User: How does this starting design, a 64-residue minibinder, sit on its target, a lipase domain-containing protein from Rhabditida?

Target: MIIAVRQYTGTRVDVIAYGMGSPLARKAILGGDCVDTREILGPPLTELIDTYLSVAGANYGMISCFIPIPVGACNRRTGLHCRSTFLQDINGQTRYEGTFVFSIFSDSDEKIGYRGCGTLLSPIRGETGFVKKEFLSHDLTIHKTYEMQRNFIQKQRPF

Binder: MVGVYNKKTKTYLVLRAPPKNFEKTSKRFLAGPDESDIRYRRVKGTAEDALEAAEELAEEVAAE

This is the structural model for those sequences.
Amino acid sequence: MIIAVRQYTGTRVDVIAYGMGSPLARKAILGGDCVDTREILGPPLTELIDTYLSVAGANYGMISCFIPIPVGACNRRTGLHCRSTFLQDINGQTRYEGTFVFSIFSDSDEKIGYRGCGTLLSPIRGETGFVKKEFLSHDLTIHKTYEMQRNFIQKQRPF
Amino acid sequence: MVGVYNKKTKTYLVLRAPPKNFEKTSKRFLAGPDESDIRYRRVKGTAEDALEAAEELAEEVAAE
């Protein structure tokens, strides 16, 4: 799981979530019930999050999961098929991920993909803003944008 | 919303609610001191509409 947390103040934090870690971090912030176990996670943690940043995040699905019979990590209940119960749960509300919500993604991410199920897969609906890069692979999107990631966290802008 | 294209870094940016003085601050926020590297367009609509505007700006730059 690739989630980084930076404590900004004594009571608030910043979150950077990479790849498949972004849907998981969003569920943790949203709270409610676990989709598979129905365990109660508690109320939303939104007020604890100053800046939420998704980098190459699978927020609305992964392109490899758009197959006729999705199983495993792509299953329709807890997986990253675009119509999974899990993604429908975390995407049923918008703008709960923090005071500022951003994403960075590439049009060439081979792992997550770009568009699927009638939408852009990575940018988060209702977010403060997002950045699209051209031609970067999944890993390069993460590794070539460190300065932009820092600027989003520290300054709430990409530059 | 605003769609933004930075031709130096080949970067597309979408902002939901840019500040009212966006034009005065955009070069320091988006592209540093070189304002000539930025193109932007305000749009009414979705974030995808703003991204499309940024992509159109990139095509216009490529045609120059």

Model: The structures and binding outcomes here are all computed, not measured. The binder's second strand pairs with a target strand: Tyr12, Val14 and the following loop's Arg16 form backbone hydrogen bonds with target Lys132, Phe130 and Thr128. From the third helix, binder Glu48 and Glu55 form salt bridges with target Arg115 and Lys132. Throughout, residues numbered above 100 are the target's, and the rest are the binder's.

User: Besides its backbone bond, Arg16 rests against target Gly126 and Thr128. Is predicted binding better after R16A, or not?

Model: Far better, and this becomes the reference, the best design so far. Ala16 keeps only the backbone bond. Elsewhere, Thr11 gains contact with Phe159, and Glu55 loses a hydrogen bond to Tyr114. Perhaps a long, charged side chain hinders the strand pairing.

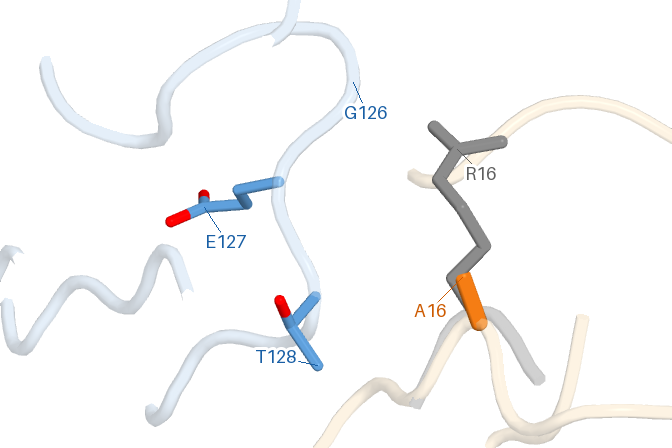
R16A beside target Gly126, Glu127 and Thr128, with the old side chain gray, the new one orange and target residues blue. The close-ups each come from a single predicted structure, whose polar contacts are dashed; the discussion ignores those that don't recur across predictions.

User: Thr25, in a loop, has no lasting target contact. Would swapping in T25N be a predicted upgrade?

Model: No, more of a wash. Asn25 also stays clear of the target, which probably explains it. The reference stands.

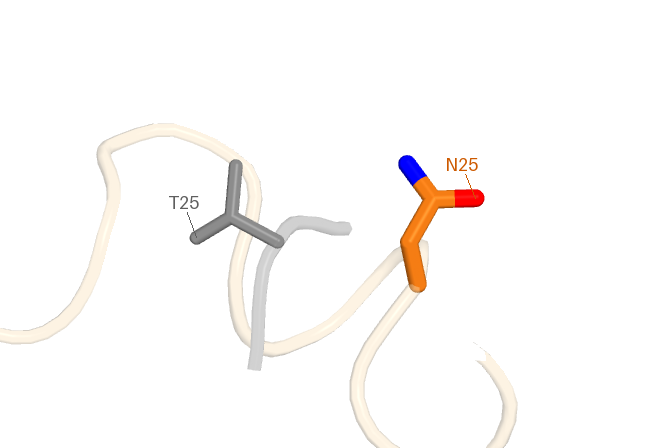
T25N, with the old binder overlaid on the new pose and no target residue near enough to draw.

User: Phe29 in the second helix touches Arg157. In the third, Leu51 lies against Phe130 and Lys132, and Glu55 pairs with Lys132. Weaker or stronger in the prediction: F29L/L51M/E55Q?

Model: Much weaker, with no reliable placement on the target. Losing an aromatic ring, a branched side chain or the salt bridge could each matter, but this candidate cannot separate them.

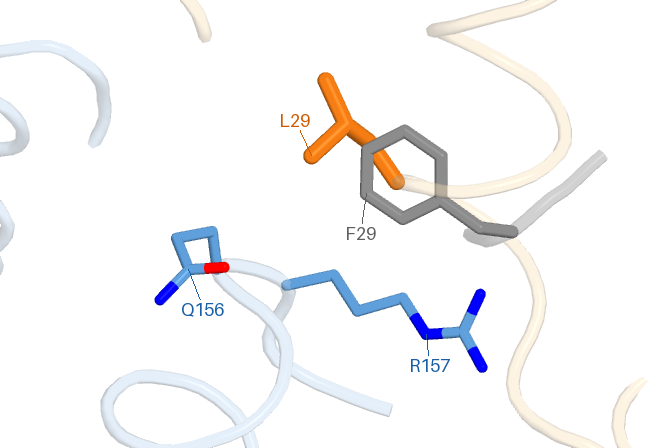
F29L near target Gln156 and Arg157.

User: Loop residue Ala31 has no regular target contact. Estimate whether A31G improves, impairs or maintains binding.

Model: It is predicted to maintain it, so the reference stays. Gly31 only grazes Phe159, and the missing methyl group seems to matter little.

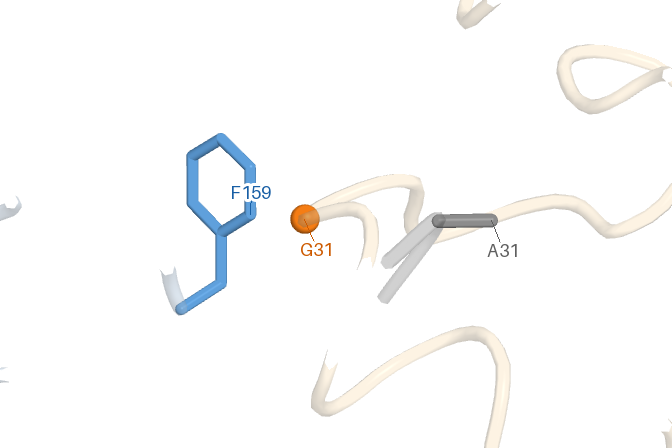
A31G near target Phe159, with the old binder overlaid on the new pose.

User: Asn6, on the first strand, just brushes Phe159. Is modelled binding better after N6M?

Model: No, far worse, and the complex has no dependable pose. That faint contact doesn't explain the loss, though a longer, nonpolar side chain may fit poorly here.

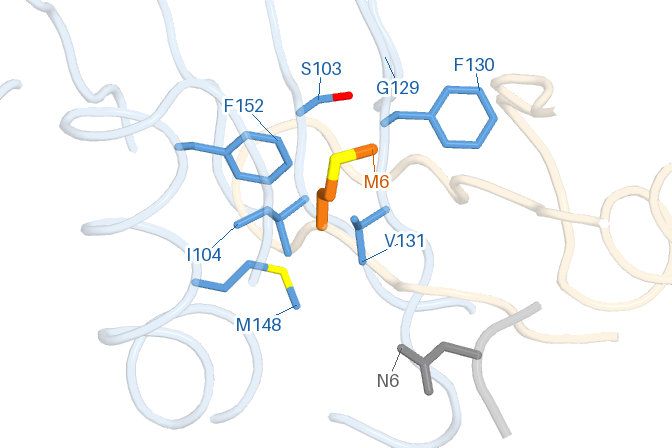
N6M overlaid on the earlier pose, with target Ser103, Ile104, Gly129, Phe130, Val131, Met148 and Phe152.

User: Loop residue Thr9 leans on Phe159. Suppose someone swaps in T9F. Is that an expected upgrade?

Model: No, a large downgrade. Phe9 still touches Phe159, so the contacts leave this unexplained. The loop may prefer a small, polar residue.

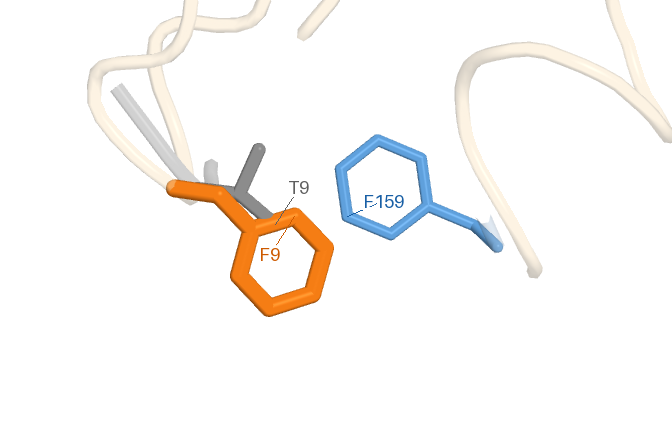
T9F beside target Phe159.

User: Thr9 touches Phe159, Leu13 touches Pro158, and Tyr12 lies against Lys132 and Glu134, hydrogen bonding to both. Is T9W/Y12E/L13K predicted weaker or stronger?

Model: Far weaker, without a trustworthy pose. It adds bulk to the loop and two charges to the pairing strand, and no single swap can be blamed from this alone.

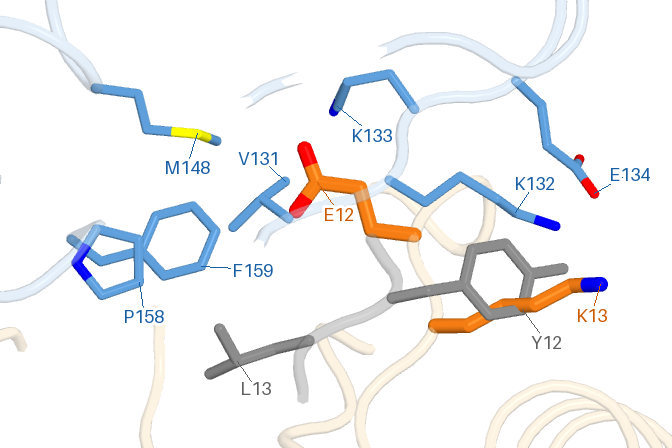
Y12E and L13K overlaid on the earlier pose, with target Val131, Lys132, Lys133, Glu134, Met148, Pro158 and Phe159.

User: Val14 sits against Phe130 and bonds to its backbone. What is your estimate for V14W?

Model: It likely impairs binding severely, and the predicted placement is uncertain. Valine suits a strand and packs compactly, whereas tryptophan may be too large to let the backbones meet.

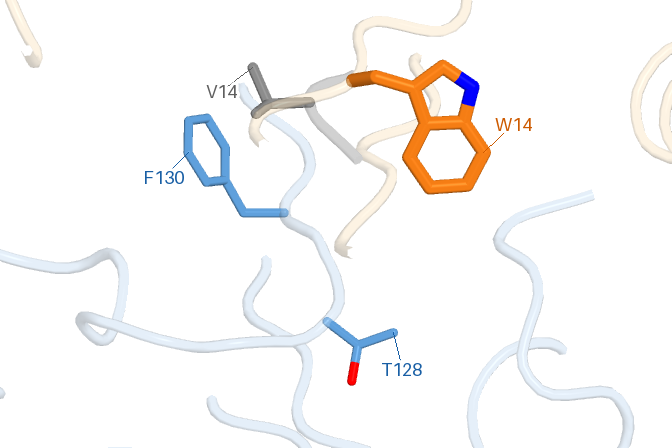
V14W overlaid on the earlier pose, with target Thr128 and Phe130.

User: Back to Tyr12, against Lys132 and Glu134. Is computed binding better after Y12E alone?

Model: No, far worse. Glu12 keeps the backbone bond and gains a salt bridge to Lys132, while Leu13 reaches Val131 and Glu55 bonds to Tyr114 again. But tyrosine's hydrogen bond to Glu134 gives way to two neighboring negative charges. That repulsion and the lost ring plausibly outweigh the gains.

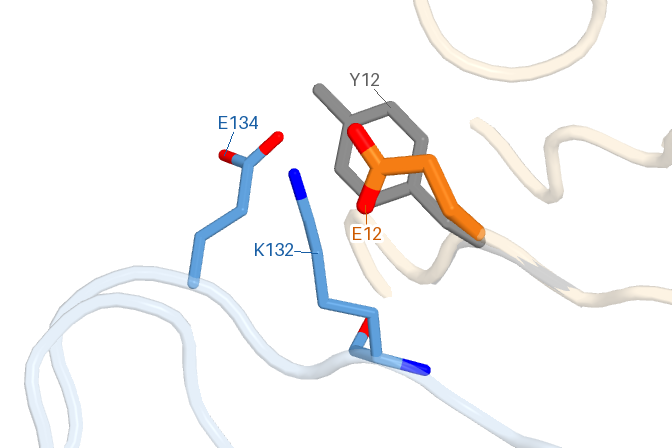
Y12E with target Lys132 and Glu134.

User: Loop residue Pro33 makes no consistent target contact. Would P33V be an upgrade in the prediction?

Model: Yes, an upgrade, and the new reference, together with R16A. Val33 settles against Phe159, and Leu13 gains contact with Val131. Added nonpolar packing on the target's terminal ring probably helps.

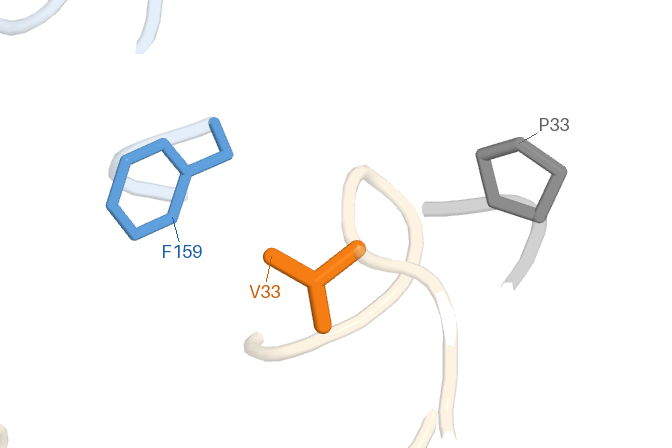
P33V beside target Phe159, with the old binder overlaid on the new pose.

User: Next door, Gly32 lightly touches Arg157 and Phe159. Weaker or stronger: the modelled binder with G32S?

Model: Weaker, even though Ser32 hydrogen bonds to the backbone of Phe159 and Phe29 gains packing on Arg157. The loop may need a backbone shape that glycine adopts more easily.

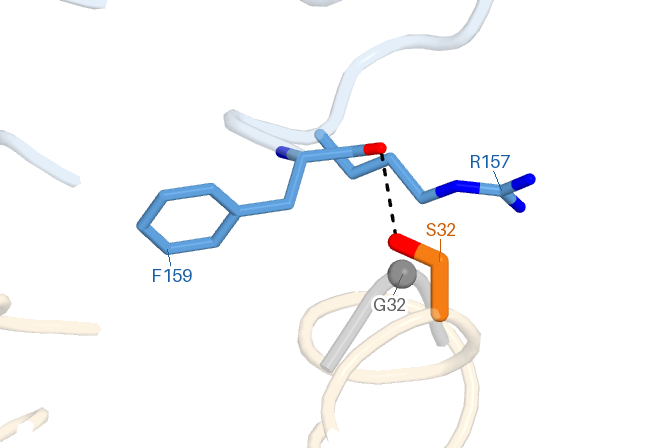
G32S with target Arg157 and Phe159.

User: How would you estimate G32Y, at that same lightly touching glycine?

Model: It is predicted to impair binding greatly, leaving no convincing pose. Both replacements fit the idea that this spot tolerates side chains poorly, especially big ones.

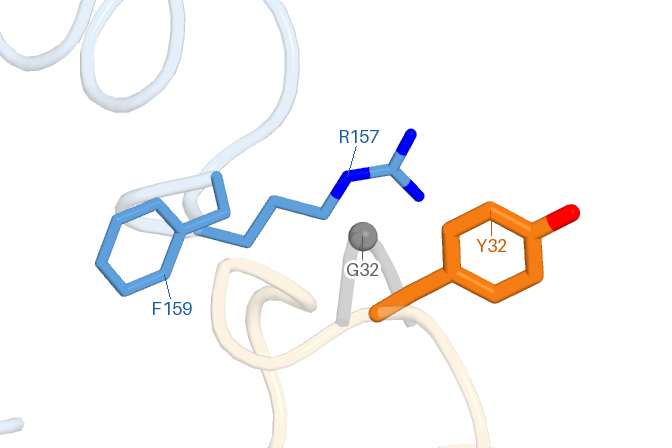
G32Y overlaid on the earlier pose, with target Arg157 and Phe159.

User: Among the loop residues, Ala17 and Thr25 lack stable target contacts, while Ala31 now rests on Arg157. Is predicted binding better after A17V/T25N/A31G?

Model: Better, yes, and all three enter the reference. Val17 and Asn25 stay off the target, and Gly31 only skims Arg157. Asn6 and Leu30 now pack on Phe159, and Thr11 on Val131, while Thr9 leaves Phe159 and Leu13 leaves both. The gain may come from this resettling. T25N and A31G were each neutral on an earlier reference, but A17V is untested alone, so the credit stays shared.

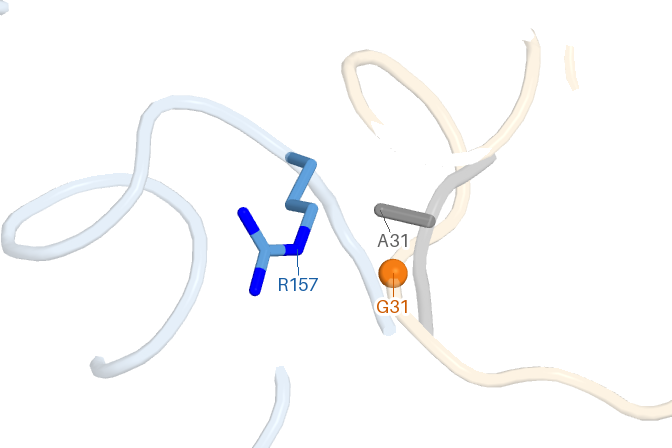
A31G near target Arg157.

User: Leu30, in the second helix, now lies against Phe159. Suppose it becomes L30E. Is that a predicted upgrade?

Model: No, a steep downgrade. Glu30 loses that contact and sits near the like-charged Glu147. Val33 also leaves Phe159, although Phe29 reaches it and Ala16 packs on Thr128. Repulsion and lost nonpolar packing are the likely costs.

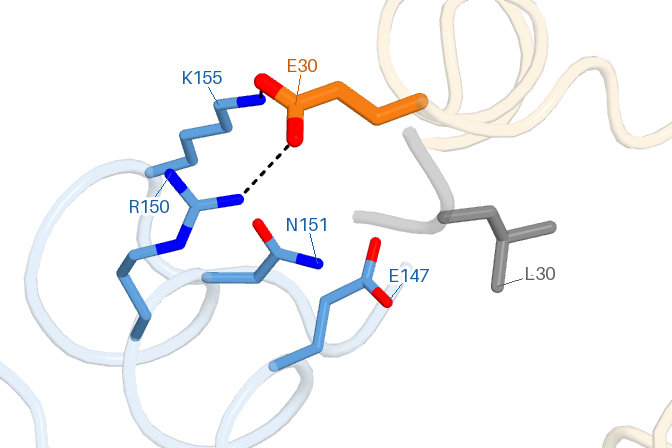
L30E with target Glu147, Arg150, Asn151 and Lys155, the old binder overlaid on the new pose.

User: In that helix, Arg28 grazes Arg157, Phe29 grazes Arg157 and Pro158, and Leu30 touches Phe159. Is R28K/F29A/L30Y expected to be weaker or stronger?

Model: Much weaker. Lys28 has no lasting contact, Ala29 only brushes Arg157, and Tyr30 still meets Phe159. These small contact changes don't explain the drop or single out a swap.

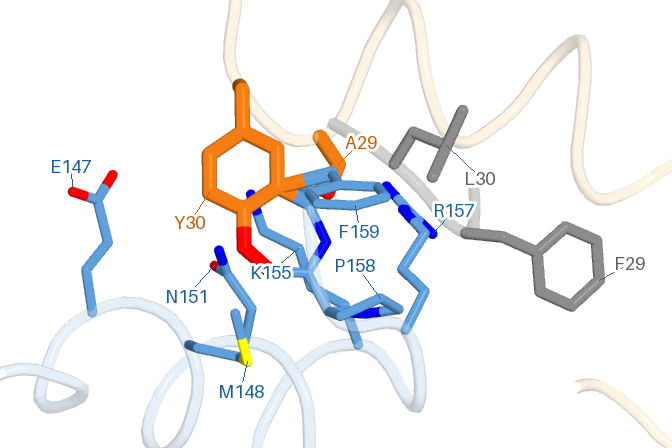
L30Y and F29A with target Glu147, Met148, Asn151, Lys155, Arg157, Pro158 and Phe159, the old binder overlaid on the new pose.

User: Then estimate L30Y by itself, again replacing the leucine against Phe159.

Model: It is predicted to impair binding badly, so the other two swaps aren't needed for a large loss. Here Tyr30 holds no steady target contact. Since tyrosine also fares poorly when it does touch Phe159, as does glutamate without touching it, leucine's size and nonpolar shape seem to matter.

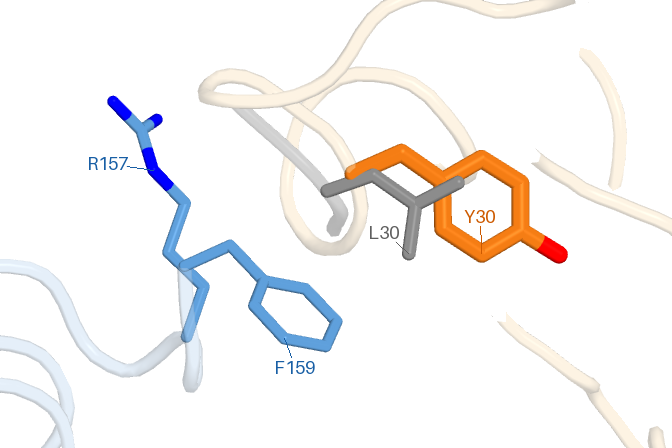
L30Y near target Arg157 and Phe159.

User: Which design comes out best, and what does this target want?

Model: The best carries R16A/A17V/T25N/A31G/P33V. It has a confidently modelled interface and is predicted to bind far better than the start.

Final binder: MVGVYNKKTKTYLVLAVPPKNFEKNSKRFLGGVDESDIRYRRVKGTAEDALEAAEELAEEVAAE

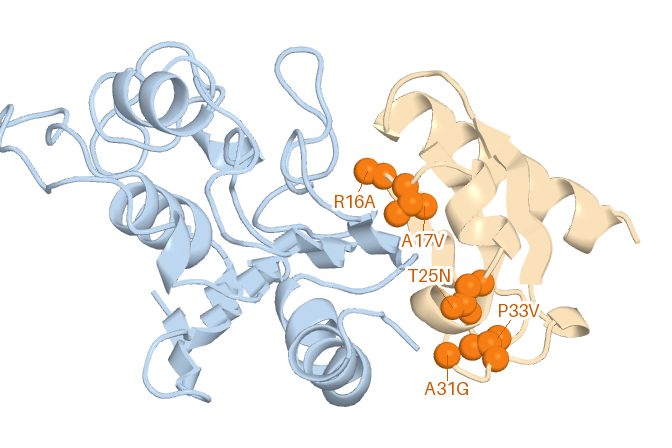
The final complex, with the target pale blue, the binder pale orange and the changed side chains as orange spheres.

The predictions favor backbone pairing with target Thr128, Phe130 and Lys132, using a small alanine at binder position 16, a compact valine at 14 and tyrosine at 12, which also bonds to Glu134. Around target Phe159, they favor medium-sized nonpolar side chains at 30 and 33, small polar ones at 6 and 11, and glycine at 32.

The best design also keeps Thr9 and Thr11 bonded to Lys133, Leu13 on Pro158, Leu51 on Phe130 and Lys132, and the salt bridges from Glu48 and Glu55 to Arg115 and Lys132, though none of these contacts is tested in isolation.

The predictions argue against bulkier residues at 6, 9, 14, 30 and 32, and against negative charges near target Glu134 or Glu147, even when a swap brings a new salt bridge or hydrogen bond.